Student: The target is a beta/gamma crystallin from Rhodobacterales, possibly a single domain of it: MKLNVKTLALVALATCAAVPASANTFLGARMAADTSDVDIISVPGPALVREVRFCVVNCAVHFGDVDVRFAIGTSQDLPVRRIVRPGNCTNWLDLRGPVRNIDEIRFRYQTIVNAGPQAIVTAHGR

The starting nanobody, numbered sequentially along the chain, is: QVQLVESGGGLVQPGRSLRLSCAASGYSLRLLYMAWYRQAPGKQRELVASITDEGSTKYADSVKGRFTISRDNGKNTVYLQMNSLKPEDTAVYYCNVKGINYWGQGTQVTVSS

Computed backbone of the complex, before any changes:
């Protein structure tokens, strides 16, 4: 078998050119109530991603830790541990290992305001 | 407390057009993925079209080429342009934030000869 060395180089270049297909994958959304300390986003279907990000709308959210559960039954704890104001997102947070198939996201939080409109938390992967 | 108001439905003849509107009050749609759904009597609610915060769109096969979802963040509004309407498009149409299981009244679209 003659392995085409130029083919390997082209595959590497094509792989680099194809990598910008890291478009956001929508993982779900949840309304975060003032009194809730844990909410769950169930992620439908295959959600193959390497990183996750959370955005906040309407009301600020003080995140604690976020537990990402994978379809194979393992999980990863992400120490977000900060306030995200409405109109803003977290940085992209790395998942361990290769591309991961997410099943569920559990996030601990509290809102900063005792009363008022509920926050909307959206989750994204890439 | 997510307040979305659908409007623009009505009774139309096959082949005609309607434009549905979905306006939010009290919060911005800017970062949200938005979607239109429909539910015919006795059927499950189905996704019709969705649009990302950046404007990328997806459509159900049954409406592709006839319906267009768009957004105007300046007016805090999402639209569904429905062209070449067919009797099978008859349903209550709902607008929602993608992923949220909380539904308003919707707007009735009836396509009948």
């Amino acid at each position: 078998m003659k392995l085409n060395v130029k083919t390997l180089a082209l595959v590497a270049l094509a792989t680099c050119a194809a990598v910008p297909a890291s478009a956001n994958t929508f993982l779900g959304a949840r309304m975060a109530a003032d009194t809730s300390d844990v909410d769950i986003i169930s992620v439908p279907g295959p959600a193959l991603v390497r990183e996750v990000r959370f955005c906040v709308v309407n009301c600020a959210v003080h995140f604690g830790d976020v537990d990402v559960r994978f379809a194979i039954g393992t999980s990863q704890d992400l120490p977000v541990r900060r306030i995200v104001r409405p109109g803003n997102c977290t940085n992209w947070l790395d998942l361990r290992g290769p591309v991961r198939n997410i099943d569920e996201i559990r996030f601990r939080y509290q809102t900063i305001v005792n009363a008022g409109p509920q926050a909307i938390v959206t989750a994204h992967g890439r | 407390q997510v307040q979305l108001v659908e409007s623009g439905g009505g009774l139309v003849q096959p082949g005609r057009s309607l434009r549905l509107s979905c306006a939010a009050s009290g919060y911005s749609l800017r970062l949200l993925y938005m979607a239109w759904y429909r539910q015919a009597p006795g059927k499950q609610r189905e996704l019709v079209a969705s649009i990302t915060d950046e404007g990328s769109t997806k459509y159900a096969d049954s409406v592709k080429g006839r319906f267009t979802i768009s957004r105007d963040n300046g007016k805090n509004t999402v639209y569904l342009q429905m062209n070449s309407l067919k009797p099978e498009d008859t349903a209550v149409y709902y607008c929602n934030v993608k992923g949220i299981n909380y539904w308003g009244q919707g707007t009735q679209v009836t396509v009948s000869s």

Tutor: All structures and binding effects here are computed rather than measured, and may be mistaken.

Student: What happens with T52N and E54D in the binder's CDR2, where neither old residue has a steady target contact?

Tutor: Predicted affinity is higher, so this pair gives the new incumbent, the design to beat. N52 hydrogen-bonds to the backbone of target N24, and D54 brushes target A23 and N24. The asparagine amide plausibly supplies an anchor, though the two replacements aren't tested separately.

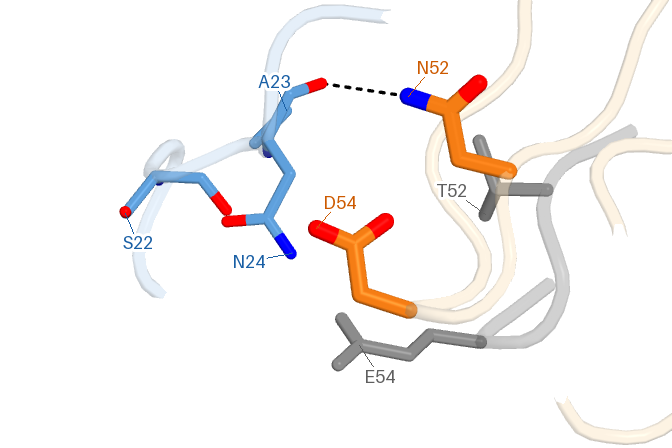
Binder T52N and E54D beside target S22, A23 and N24, with old side chains gray, new ones orange and target residues blue. In every panel, a dashed line is a polar contact in that particular model; some don't hold up in repeat predictions, and the text doesn't count them.

Student: Next come S28F in CDR1, with K98F and I100T in CDR3. S28 grazes target V57, K98 rests on target F26, and I100 lies against target A29, R30 and M31.

Tutor: The variant is far less likely to bind, by the model, and has no reliable pose. Threonine may be too small and polar for that patch, or the new rings may crowd the interface.

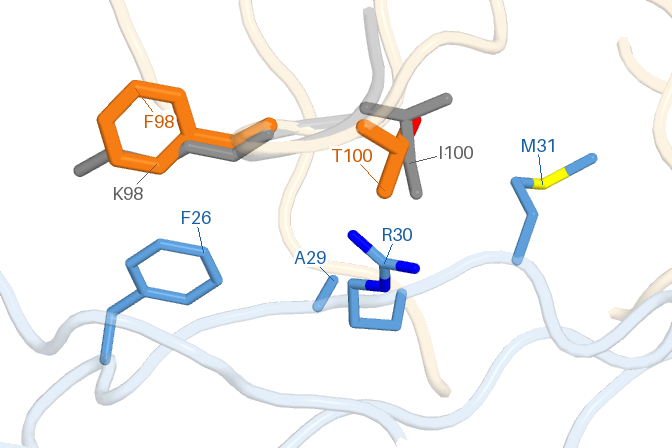
Binder I100T and K98F overlaid on the incumbent's pose, with target F26, A29, R30 and M31.

Student: What about Y27T and L31F in CDR1, plus Y102L in CDR3? Y27 leans on target V57 and N58, L31 on target C55, G87, N88 and C89, and Y102 has no stable contact.

Tutor: This is expected to be a stronger binder, and all three are kept. F31 holds the leucine's contacts and adds target V57, suggesting that a broad ring covers these strands better. T27 and the backbone of binder S28 both hydrogen-bond to target N58, while L102 makes no steady contact. Binder I100 gains target I120 but loses target R30, and binder V2 and L32 let go of target I120 and V57, respectively.

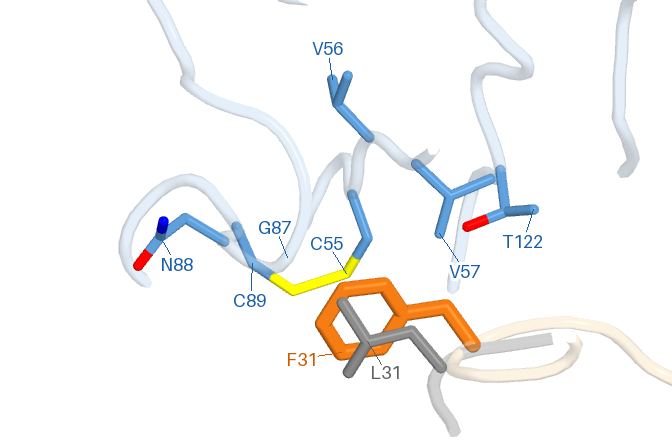
Binder L31F among target C55, V56, V57, G87, N88, C89 and T122.

Student: And L32E with Y33L, in CDR1? L32 lightly touches target I120 and T122, and Y33 sits against target F26.

Tutor: That ranks far lower, with no dependable pose. A carboxylate beside target I120 could be costly to strip of water, though the shorter side chain at binder position 33 may also matter.

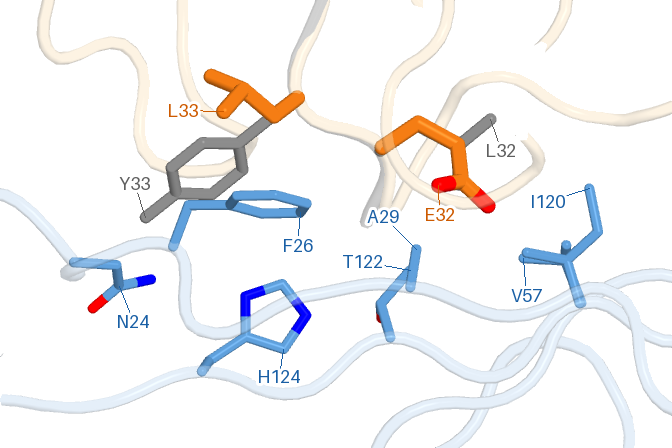
Binder L32E and Y33L overlaid on the incumbent's pose, with target N24, F26, A29, V57, I120, T122 and H124.

Student: Suppose Y33M comes with I100L. Y33 is on target F26, and I100 now meets target A29, M31 and I120.

Tutor: The pair is expected to help and joins the incumbent. M33 still lies on target F26, so that contact needs no ring, although binder K98 loosens from it. L100 keeps target A29 and I120 and trades target M31 for R30. These hydrophobic shapes may simply fit better, but neither can be credited alone.

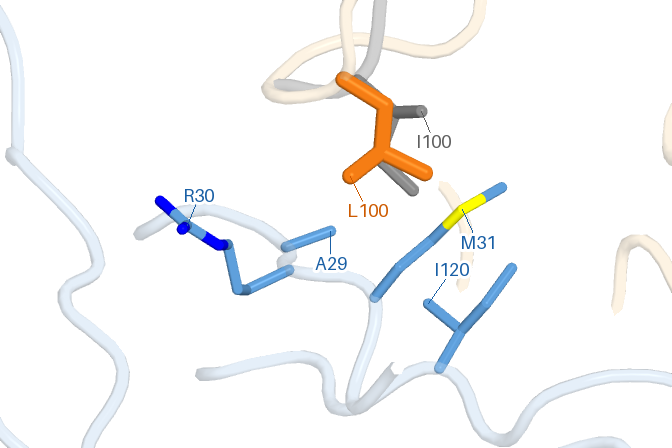
Binder I100L with target A29, R30, M31 and I120.

Student: How do R30W in CDR1 and D53S in CDR2 fare? Binder R30 skims target V57 and G87, and D53 skims target N24 and H124.

Tutor: Predicted affinity is lower. W30 only grazes target V57, S53 retains the faint contacts, and binder S28 stops packing against target V57. The bulky tryptophan may disturb the loop while adding little in return.

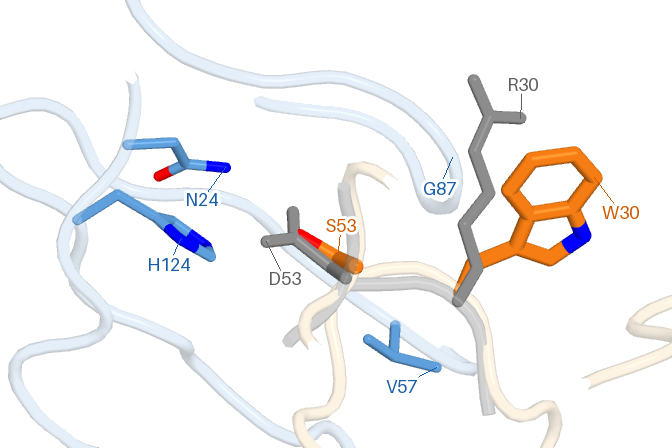
Binder D53S and R30W near target N24, V57, G87 and H124.

Student: Then F31I, N52H and L100I? F31 covers target C55, V56, V57, G87, N88, C89 and T122. N52 bonds to the target's N24 backbone, and L100 meets target A29, R30 and I120.

Tutor: The expected result is a much weaker binder, which the model cannot place with confidence. Isoleucine served at binder position 100 earlier, so suspicion falls more on losing the ring or the amide.

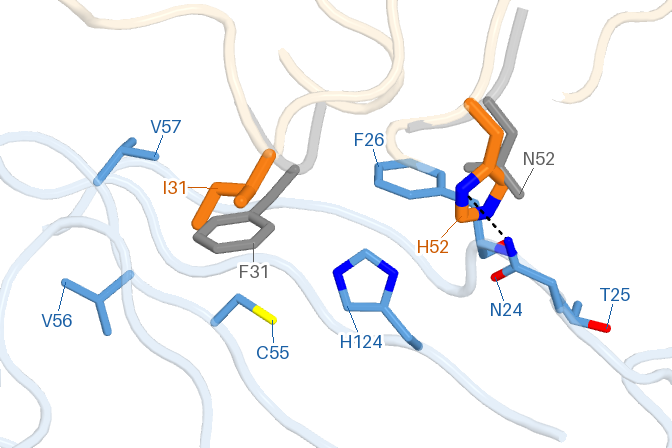
Binder F31I and N52H with target N24, T25, F26, C55, V56, V57 and H124.

Student: What if D53S is paired with D54K? Both aspartates brush target N24, and D53 also brushes target H124.

Tutor: This ranks much lower. S53 grazes only target H124, K54 comes close to target R53, and binder N52 loses its hydrogen bond. D53S was also in a milder setback, so repulsion between the two positive charges is a plausible extra cost.

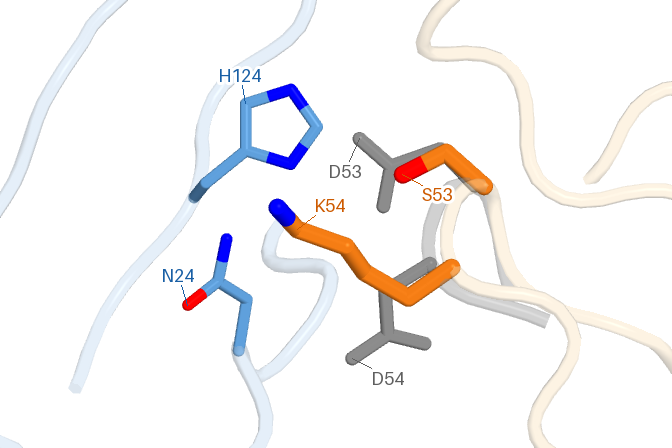
Binder D54K and D53S beside target N24 and H124.

Student: The next step is T27Y, M33P and K98Y. T27 hydrogen-bonds to target N58, M33 rests on target F26, and K98 just reaches target F26 and A29.

Tutor: These are expected to hurt badly, and no trustworthy pose emerges. The starting design tolerated Y27, so likelier causes are the proline, which restricts the backbone, or the bulk of Y98.

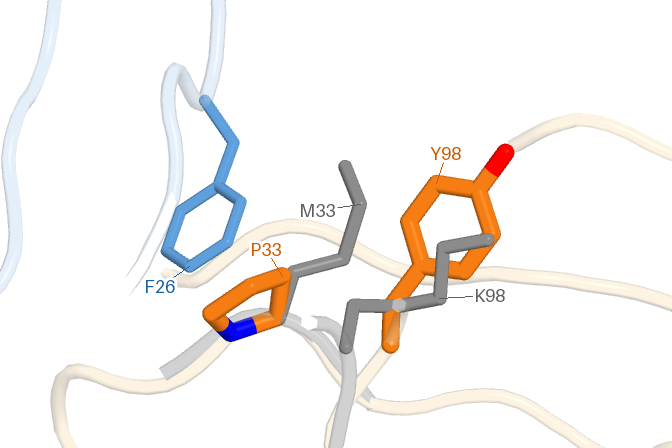
Binder K98Y and M33P overlaid on the incumbent's pose, with target F26.

Student: Consider T27E, D54L and L100V. T27 bonds to target N58, D54 grazes target N24, and L100 contacts target A29, R30 and I120.

Tutor: By the model, binding is far less likely, and the pose is unresolved. Valine may be too short to span its patch, while glutamate may not reproduce threonine's hydrogen bond.

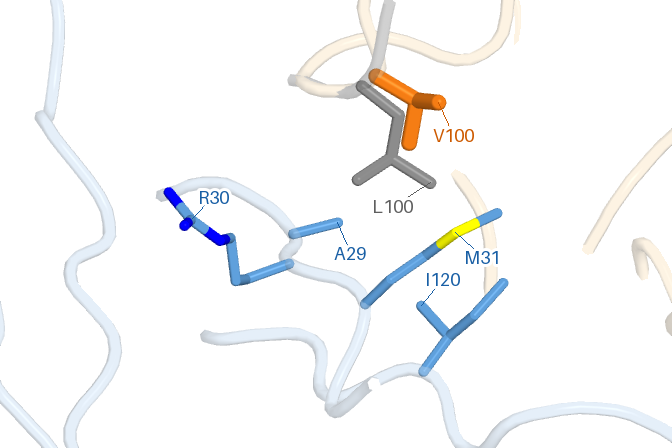
Binder L100V overlaid on the incumbent's pose, with target A29, R30, M31 and I120.

Student: What of S28G, M33Q and D54G? S28 packs against target V57 and bonds through its backbone to target N58. M33 lies on target F26, and D54 brushes target N24.

Tutor: Predicted affinity is much lower. G28 only skims target V57 and N58, and G54 has no steady contact. Q33 stays on target F26, joined by binder K98. The glycines may loosen both loops as well as removing side chains.

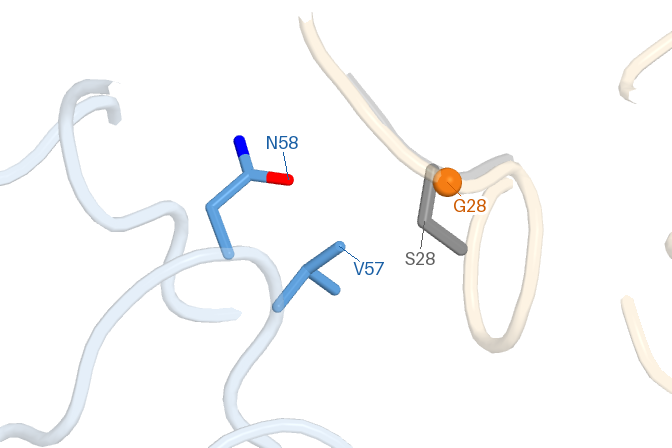
Binder S28G beside target V57 and N58.

Student: And S28Q, F31N and L32F, all in CDR1? S28 holds target V57 and N58, F31 spans the patch around target C55 and C89, and L32 grazes target F26, I120 and T122.

Tutor: The design ranks far below the incumbent. N31 keeps only target T122, and Q28 merely brushes target V57. Binder T27 loses its bond to target N58, and binder V2 leaves target M31. There are gains: F32 packs against target A29, V57, I120 and T122, binder K98 meets target F26, and binder D53 and D54 hydrogen-bond to target H124 and the N24 backbone, respectively. Apparently these cannot make up for CDR1's lost anchors.

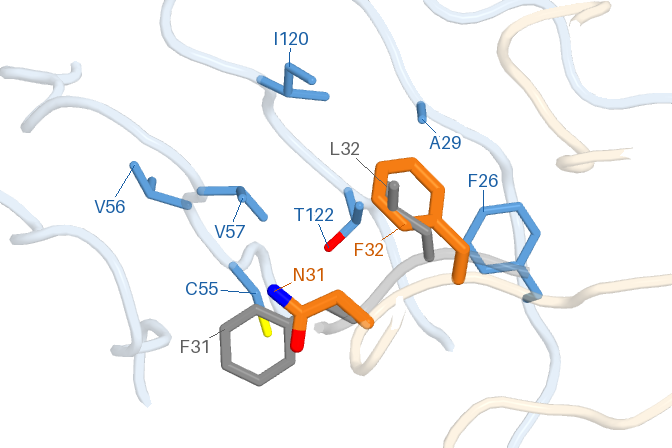
Binder F31N and L32F with target F26, A29, C55, V56, V57, I120 and T122.

Student: How about F31Q and N52V? F31 covers that same patch, and N52 bonds to the target's N24 backbone.

Tutor: A far weaker binder is expected, with no credible pose. Glutamine lacks the flat hydrophobic face, and a valine side chain cannot hydrogen-bond, so two anchors probably go at once.

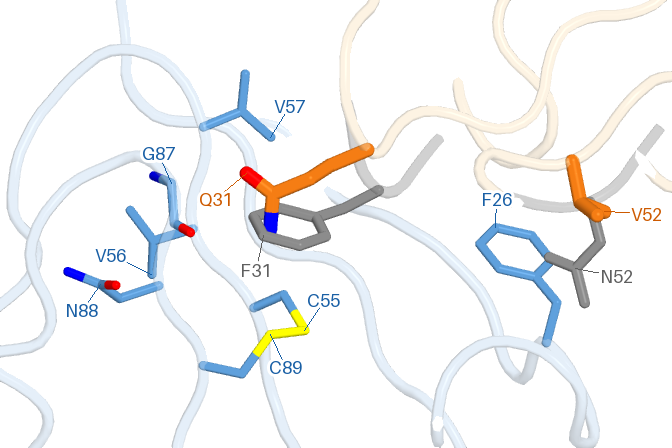
Binder F31Q and N52V with target F26, C55, V56, V57, G87, N88 and C89.

Student: Now T27R and D54N. T27 has its bond to target N58, and D54 lightly touches target N24.

Tutor: Predicted affinity falls sharply, and the model finds no convincing placement. Arginine may be poorly shaped to bond where threonine does, though the lost negative charge at binder position 54 could also contribute.

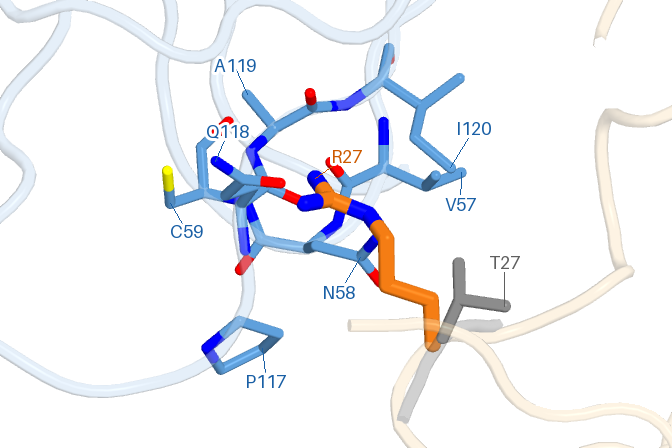
Binder T27R overlaid on the incumbent's pose, with target V57, N58, C59, P117, Q118, A119 and I120.

Student: What do M33K and N52S do? M33 is against target F26, and N52 bonds to the target's N24 backbone.

Tutor: They are expected to hurt. K33 still lies on target F26, presumably through its hydrocarbon stem, but S52 has no stable contact. Serine may be too short to reach the backbone, and the lysine's charge may add a cost.

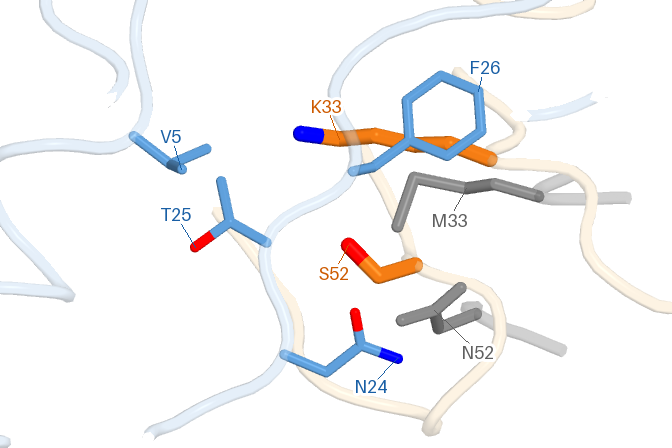
Binder M33K and N52S with target V5, N24, T25 and F26.

Student: Take T27V, F31E and G99E. T27 bonds to target N58, F31 covers the patch around target C55 and C89, and G99 in CDR3 grazes target A29.

Tutor: This version is much less likely to bind, by the model, and its pose is uncertain. Valine lacks threonine's hydroxyl, and E31 would bring a charge to a largely nonpolar surface. Either could be enough, and E99's role is unclear.

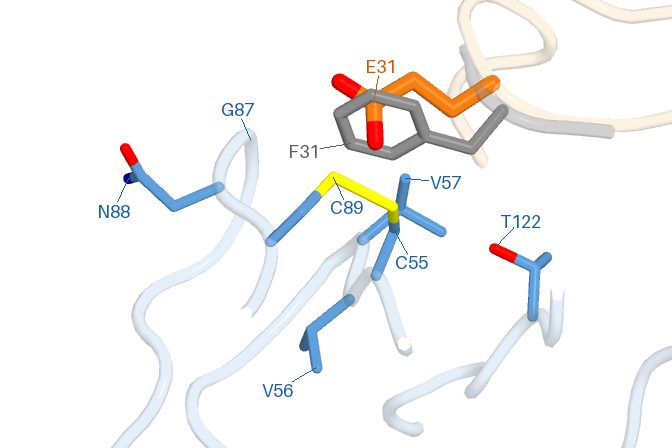
Binder F31E overlaid on the incumbent's pose, with target C55, V56, V57, G87, N88, C89 and T122.

Student: What about G26E, F31I and L102D? G26 in CDR1 skims target N58 and P117, F31 sits on its usual patch, and L102 now rests on target M31.

Tutor: They rank far lower and yield no reliable pose. Isoleucine probably covers less than the ring, and aspartate is a poor partner for methionine, but the effects can't be separated.

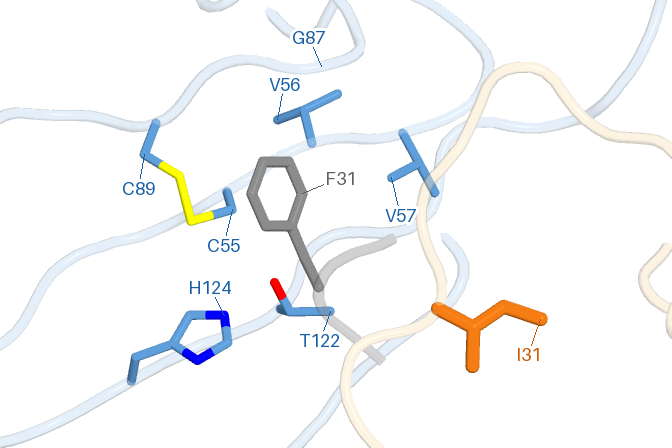
Binder F31I overlaid on the incumbent's pose, with target C55, V56, V57, G87, C89, T122 and H124.

Student: And G26M, M34L and K98Q? G26 skims target N58 and P117, M34 in CDR1 has no steady contact, and K98 brushes target F26 and A29.

Tutor: Predicted affinity is higher, and all three carry forward. M26 and Q98 keep the same light touches, L34 still lacks a steady contact, and binder L32 settles onto target T122. The contacts do little to explain the gain.

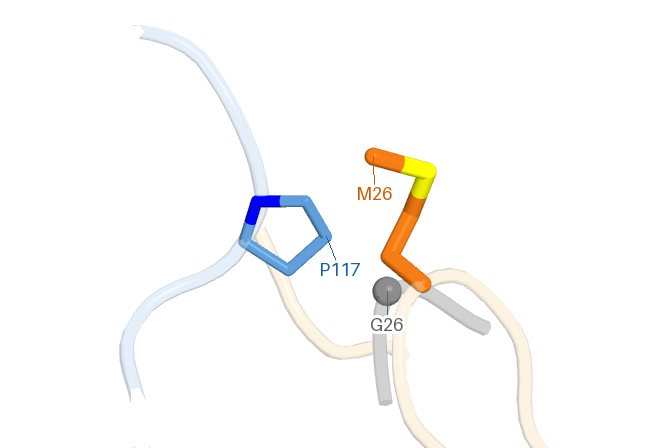
Binder G26M beside target P117.

Student: Which design comes out on top?

Tutor: That last one, which ranks far above the start and has a confidently predicted interface: QVQLVESGGGLVQPGRSLRLSCAASMTSLRFLMLAWYRQAPGKQRELVASINDDGSTKYADSVKGRFTISRDNGKNTVYLQMNSLKPEDTAVYYCNVQGLNLWGQGTQVTVSS

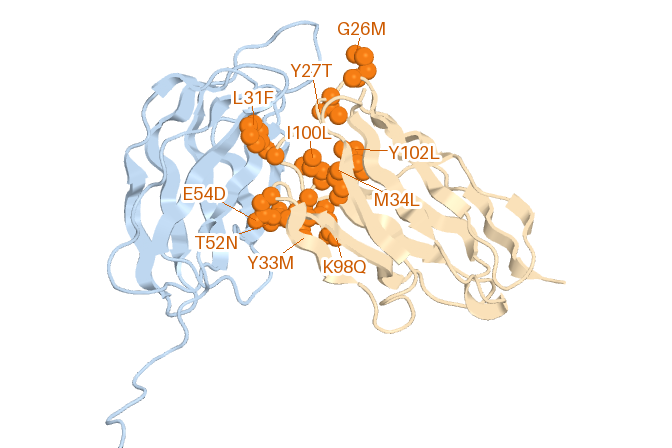
The whole final complex, with the target pale blue, the binder pale orange and side chains that differ from the start as orange spheres.

Student: So what does this target want from a binder?

Tutor: The predictions favor a broad hydrophobic side chain at binder position 31, with phenylalanine covering target C55, V57, G87, N88, C89 and T122. Around it they favor more nonpolar packing: binder L32 on target T122, M33 on target F26, L100 on target A29, R30 and I120, and L102 on target M31.

They also favor compact polar residues as anchors. Binder T27 and the S28 backbone hydrogen-bond to target N58, while binder N52 and D54 bond to the backbone of target N24.

They argue against polar residues or isoleucine at binder position 31, acids at 32 or 102, proline at 33, rings at 98, and smaller side chains at 100. Giving up binder T27, S28 or N52 also looks risky, as does a positive charge at 54, near target R53. Every step combines replacements, so these preferences for single positions remain inferences.